Substitutions in a nanobody against a DUF6504 domain-containing protein

This site on the DUF6504 domain-containing protein from a Bacillota bacterium posed a mixed chemical problem. Its strands presented aliphatic and aromatic side chains, while its loops carried charges of both signs. A binder had to cover the greasy surface without leaving polar groups stripped of water and short of partners. Every structure here was computed, and every statement about binding was inferred from those models rather than measured.

Target sequence: MSKRYQEPIELKLSGNRKPEAFVWRGRNYKIKDVIRHWTVNGDWWQKESRRLHAIVTAKRWSEYGQYEIVYEAKRRQWYLYRVYD

Starting nanobody: QVQLVESGGGLVQAGDSLRLSCAASGRSFNGNYMGWFRQALGKEREFVAVINLNSGRTYYTDSVKGRFTISRDNAKNTVYLQMNSLKPEDTAVYYCARDIFVLGSYESGDYVVFYWGQGTQVTVSS

Here is the predicted structure of the unmutated complex.
């Protein structure tokens, strides 16, 4: 089961430019693993709309969850798209 | 999972050449960019060169343009960095990177890297 969102987040990168944490609704979620990542480049006959998707496991206190985070190149912004349970 | 194994580092004299190799194992679902970064002692890791594995398009940091050439062998899941006319300033640990996603520009440091190798030392003496 998953809940769908499209809410801005702040993605924190490590010194080595790996996803390290994200801030969602003022709360910090520490990324433990990147399960999967992929890009969507948009169709060539439309405006380019590049997105980087990642499904991560992340922790806040004793909470441990799975989240889909997405960078939208057009907006230069990271979003939370989905929370899995 | 992707694993990256670098090789080809060593100690050389200024003006010499070296060729680095990075063999990738495992399957990536997306990332079309693979490349090289370096880290000198006491400094931050910096971009050197990347190649788009599908198109063959390359990008280099200014200080290596004309001296370094990145290339690929997709059948072997390997990229190479041919380093010519080496200078003492090129001394660093060179890291292979895979699944590099540019958010803004390489020069501004605005990118994400999903996989790193362990690094190979290149030392250029004068």
């Amino acid at each position: 089961m998953s809940k769908r969102y499209q809410e801005p987040i702040e993605l924190k990168l490590s010194g080595n430019r790996k996803p390290e944490a994200f801030v969602w609704r003022g709360r910090n979620y520490k990324i433990k693993d990147v399960i999967r990542h992929w890009t969507v480049n948009g169709d060539w006959w439309q405006k380019e709309s590049r997105r980087l998707h990642a499904i991560v496991t992340a922790k806040r206190w004793s909470e441990y969850g799975q989240y889909e985070i997405v960078y939208e190149a057009k907006r230069r912004q990271w979003y939370l798209y989905r929370v899995y349970d | 999972q992707v694993q990256l194994v670098e090789s080809g580092g060593g100690l050389v004299q200024a003006g010499d050449s070296l060729r680095l190799s990075c063999a990738a194992s495992g399957r990536s679902f997306n990332g079309n960019y693979m490349g090289w970064f370096r880290q000198a002692l006491g400094k931050e890791r910096e971009f050197v060169a990347v190649i788009n594995l599908n198109s063959g398009r390359t990008y280099y940091t200014d200080s290596v343009k004309g001296r370094f050439t990145i290339s690929r062998d997709n059948a072997k899941n390997t990229v190479y960095l041919q380093m010519n006319s080496l200078k003492p300033e090129d001394t660093a640990v060179y890291y292979c990177a895979r699944d590099i996603f540019v958010l803004g520009s390489y020069e501004s440091g605005d990118y994400v890297v999903f996989y790193w190798g362990q690094g190979t030392q290149v030392t250029v003496s004068s």

In the starting model, the nanobody's CDR3 loop made most of the contacts. Its Phe101, Leu103, Val112 and Phe114 covered a largely nonpolar target surface that included Leu13, Pro19, Val34, Leu52 and Tyr71. Binder Asp99 and Tyr115 met target His37, and the CDR3 backbone hydrogen-bonded to target Arg17. Each round was compared with the baseline, the best design up to that point.

Round 1 made F29Y in CDR1, and predicted binding was essentially unchanged, so the baseline stood. Phe29 had no stable contact with the target, and the tyrosine only grazed target Arg36. The added hydroxyl apparently found little to do.

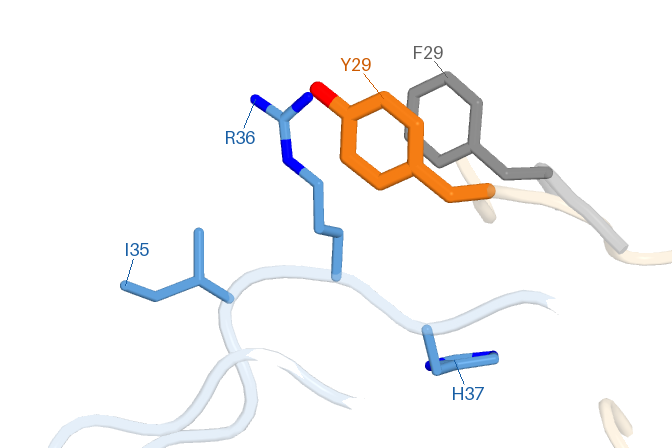
F29Y beside target Ile35, Arg36 and His37, with the old side chain gray, the new one orange and target residues blue. In every panel, a dashed line is a polar contact in that particular model; the text goes by what most predictions agree on, which may be fewer bonds.

Round 2 combined Y106F/D110N in CDR3, and the variant was predicted to bind more tightly, becoming the baseline. Neither ring at 106 engaged the target, and both residues at 110 merely brushed target Arg17. The contact changes lay in CDR1: Phe29 settled against target Arg36 and His37, Asn32 gained a hydrogen bond to target Ser49, and Asn30 lost its bond and packing with His37. These distant shifts did not show which substitution mattered.

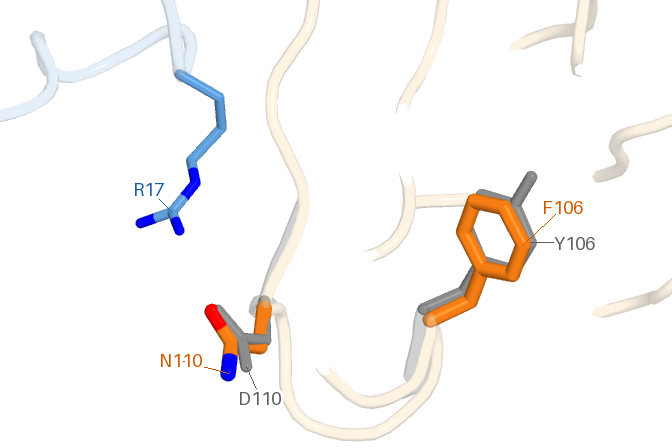
Y106F/D110N with target Arg17.

With S28D in round 3, the nanobody was again predicted to bind more tightly, and the aspartate was carried forward. This CDR1 position had no lasting target contact before or after, and binder Phe29 stopped leaning on target Arg36. A negative charge might suit a target rich in basic residues, but the contacts did not explain the gain.

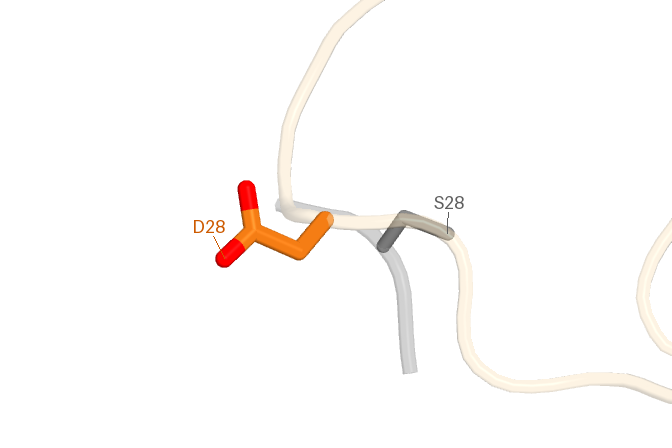
S28D, with no target residue near enough to draw.

Round 4 tried N30F/S55Y, which was predicted to bind more weakly and was dropped. Phe30 rested against target His37 and Trp38, which the asparagine had only skimmed. In CDR2, Tyr55 just reached target Asn41 and Trp44, where serine had made no regular contact. The extra aromatic contact did not pay, for no evident reason.

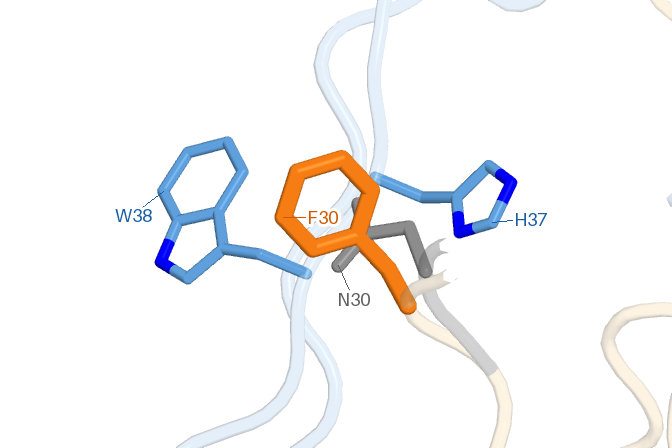
N30F beside target His37 and Trp38.

In round 5, D99L/Y115H was predicted to bind far more weakly. In the baseline, both CDR3 residues lay against target His37, and Asp99 hydrogen-bonded to it. The variant could not be placed reliably, so its contacts were unknown. A leucine side chain cannot hydrogen-bond and histidine offers a smaller ring than tyrosine, so either substitution could have disturbed the fit around His37.

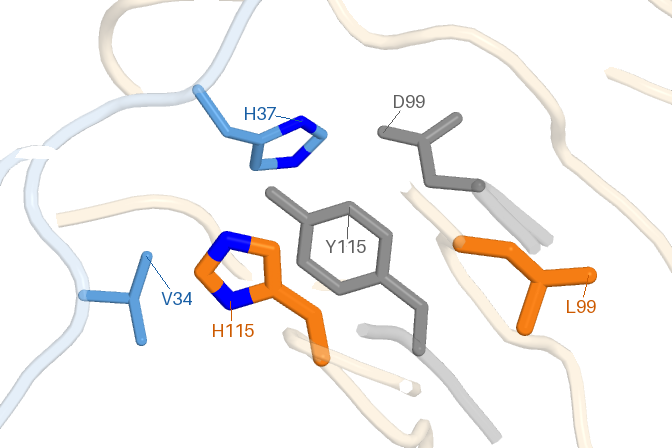
D99L/Y115H with target Val34 and His37.

The N30A/R57Q pair of round 6 left predicted binding about level and was not kept. Ala30 sat against target His37, replacing the asparagine's light touch. In CDR2, Arg57 had lain along target Lys47, bringing two positive charges together, whereas Gln57 kept the packing and added a hydrogen bond. That looked like kinder chemistry, yet the pair brought no net benefit.

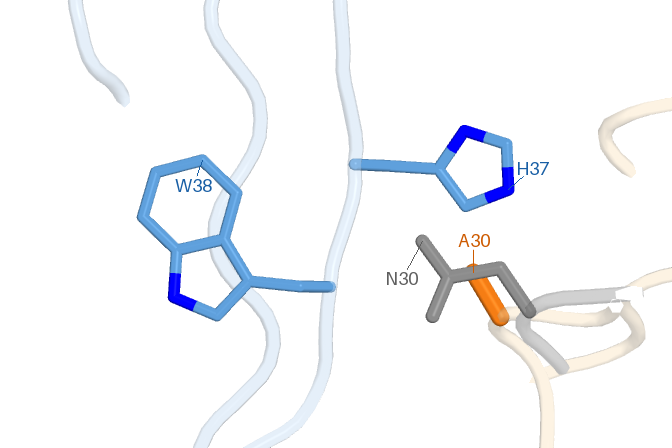
N30A beside target His37 and Trp38.

Round 7 made R57S alone, and this design was predicted to bind more weakly. Serine removed the like charge near target Lys47 but also gave up the contact. Binder Asn32 and Tyr33 lost their hydrogen bonds to target Ser49 and Glu48, respectively. Taken with the tolerated glutamine, this suggested that reach mattered more than charge at position 57.

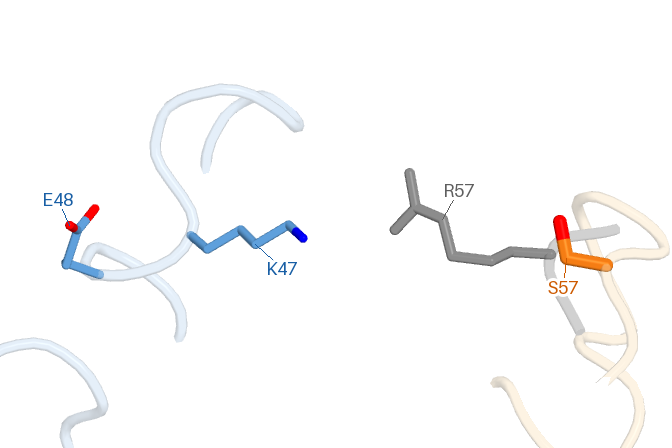
R57S with target Lys47 and Glu48.

Round 8 introduced F101Y/L103I, also predicted to bind more weakly. Tyr101 kept the phenylalanine's contacts with target Thr39 and Leu52 and added a hydrogen bond to target His37. Ile103 still touched target Tyr71, but lacked the leucine's backbone bond to it and its contact with target Trp78. Branching close to the backbone may have fitted poorly, although the tyrosine could also have been responsible.

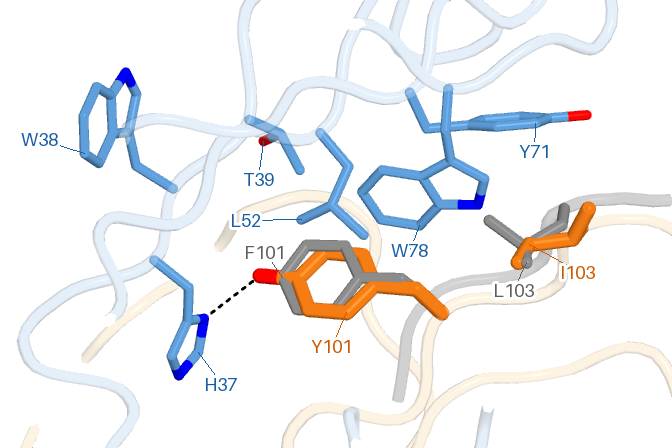
F101Y/L103I among target His37, Trp38, Thr39, Leu52, Tyr71 and Trp78.

Y111Q/V113D, in round 9, gave a design predicted to bind far more weakly, with no dependable placement on the target. Tyr111 and Val113 had both lain against target Arg17 and bonded to it through their backbones. An aspartate near arginine might seem attractive, but the original side chains probably helped to position and shelter those backbone bonds.

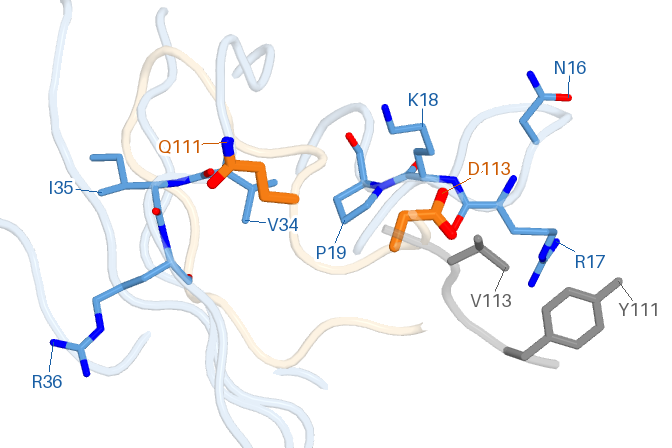
Y111Q/V113D laid onto the earlier design's pose, near target Asn16, Arg17, Lys18 and Pro19.

Round 10 brought F101M/L103Y, and the nanobody was predicted to bind more weakly. Both positions kept their partners, while Met101 added target His37 and Trp38 and Tyr103 added target Leu52. Elsewhere, binder Tyr33 let go of target Glu48, and binder Tyr59 replaced Arg57 against target Lys47. The broader local packing may have come at the expense of the hold on that charged loop.

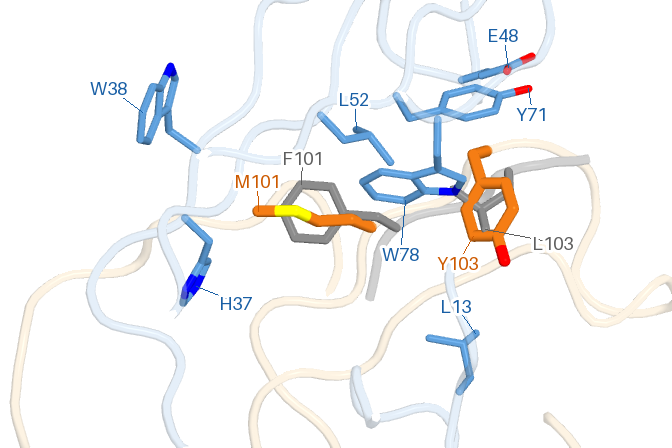
F101M/L103Y among target His37, Trp38, Glu48, Leu52, Tyr71 and Trp78.

Round 11 made F29S/V102P, which was predicted to bind more tightly and became the baseline. Neither residue at 29 held a target contact, while Pro102, unlike the valine, lightly touched target Glu48 and Tyr71. New hydrogen bonds linked binder Arg27 to the backbone of target Ile35 and binder Asn110 to target Arg17. Proline may have stiffened CDR3 between Phe101 and Leu103, or serine may have let CDR1 settle, but their effects were not separated.

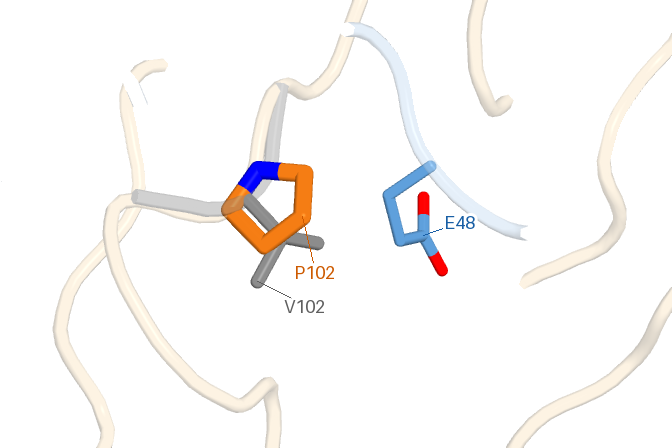
V102P beside target Glu48.

In round 12, S29F/V113I was predicted to bind more weakly. The restored Phe29, like the serine, made no persistent target contact, and Ile113 reproduced the valine's backbone bond and packing with target Arg17. However, binder Arg27 and Tyr33 lost their holds on target Ile35 and Glu48. This was compatible with an indirect role for Ser29, without excluding a cost from the larger isoleucine.

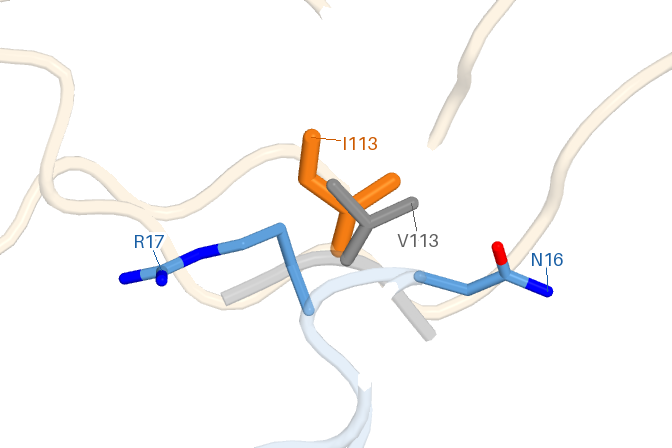
V113I with target Asn16 and Arg17.

Round 13 tested I100F/N110G, and the result was predicted to bind far more weakly. Phe100 found target Trp44, where isoleucine had no steady partner, while Gly110 lost the asparagine's hydrogen bond to target Arg17. The nanobody shifted, its Tyr33 leaving target Glu48 for Asp43, Trp44 and Trp45. The new ring may have drawn it away, or glycine may have loosened the loop.

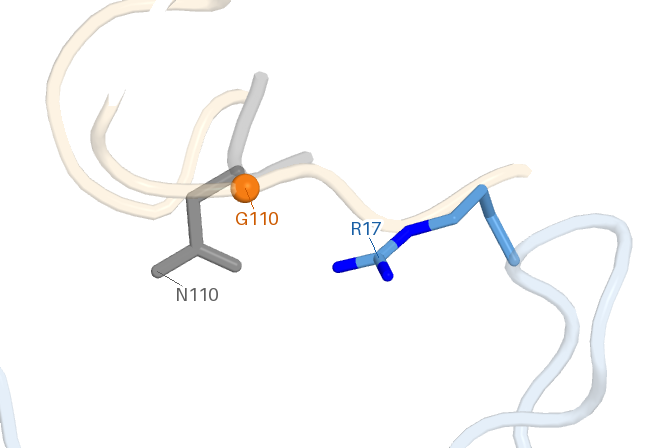
N110G beside target Arg17.

The N30S/D99E variant of round 14 was likewise predicted to bind far more weakly. Ser30 stayed against target Trp38 but lacked the bond to the target His37 backbone that Asn30 had by now regained. Glu99 kept the aspartate's interactions with His37. Binder Arg27, Tyr33 and Tyr111 also lost contacts, suggesting that small changes in side-chain length here could spread across the interface.

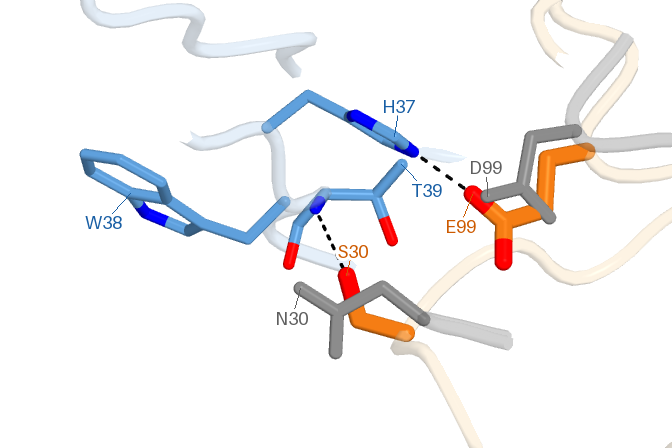
N30S/D99E with target His37, Trp38 and Thr39.

Round 15 made the single substitution Y111K, and the design was predicted to bind much more weakly. Lysine kept neither the tyrosine's packing against target Arg17 nor its backbone bond, and the nanobody moved on the target. Replacing an aromatic ring with a positive charge beside arginine plausibly turned an attraction into a repulsion.

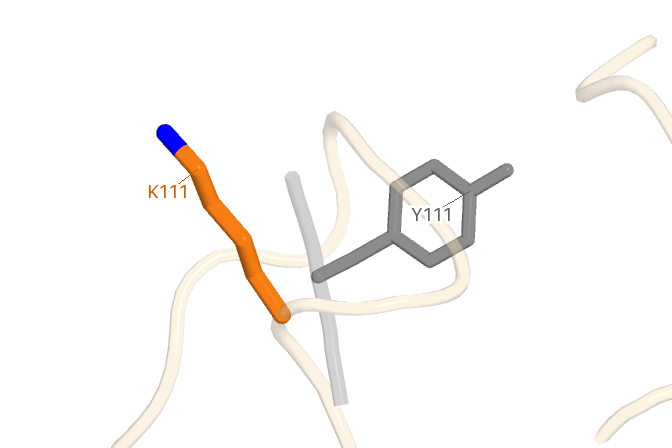
Y111K, with the old binder laid onto the new pose and no target residue near enough to draw.

E107S, in round 16, made no appreciable difference to predicted binding and was not adopted. Neither glutamate nor serine engaged the target, so this CDR3 charge seemed dispensable.

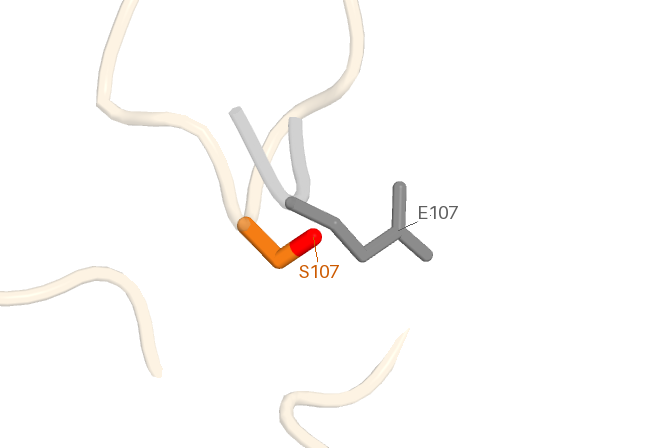
E107S, with no target residue near enough to draw.

Round 17 paired F101Y/F114W, which was predicted to bind more weakly. Tyr101 again bonded to target His37, but lacked the contacts Phe101 now made with target Ser49, Arg51 and Tyr71. Trp114 traded target Leu52 for Ala54 and Val56 and gained a backbone bond to target Lys18. Binder Leu103 lost its bond to Tyr71, and binder Tyr115 came off His37. The larger side chains may have crowded their neighbours.

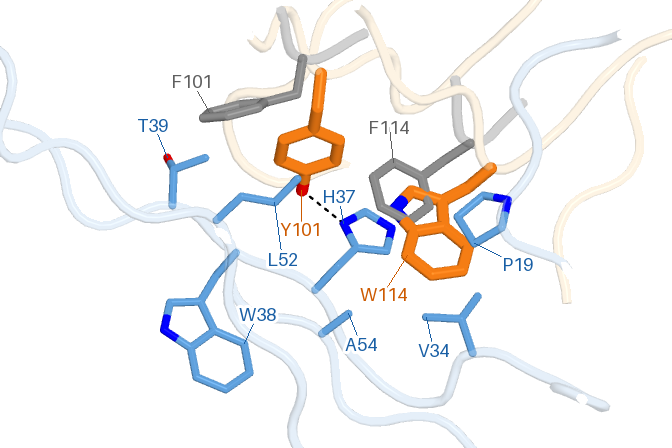
F101Y/F114W among target Pro19, Val34, His37, Thr39, Leu52 and Ala54.

The best design was therefore that of round 11, carrying S28D/F29S/V102P/Y106F/D110N. It was predicted to bind far more tightly than the starting nanobody, with a confidently modelled interface.

Final nanobody: QVQLVESGGGLVQAGDSLRLSCAASGRDSNGNYMGWFRQALGKEREFVAVINLNSGRTYYTDSVKGRFTISRDNAKNTVYLQMNSLKPEDTAVYYCARDIFPLGSFESGNYVVFYWGQGTQVTVSS

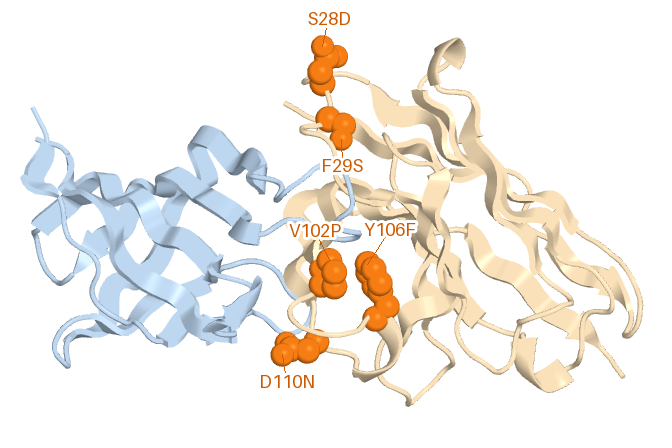
The final complex, with the target pale blue, the binder pale orange and side chains that differ from the start as orange spheres.

Overall, the predictions favored keeping the binder's hydrophobic CDR3 contacts: Phe101 and Phe114 around target Leu52, Leu103 on target Tyr71, and Val112 on target Leu13 and Pro19. Target His37 was well served by the binder's short acidic Asp99, aromatic Tyr115 and amide-bearing Asn30. Target Arg17 suited an aromatic residue at binder position 111, a compact nonpolar one at 113 and a hydrogen-bonding one at 110. Binder position 57 appeared to need enough length to reach target Lys47. The predicted gains came from substitutions at the margins, where direct contact had been slight or absent. The models disfavored lysine at 111, serine at 57, and the pairs that reshaped the central contacts, even when these added packing or a hydrogen bond.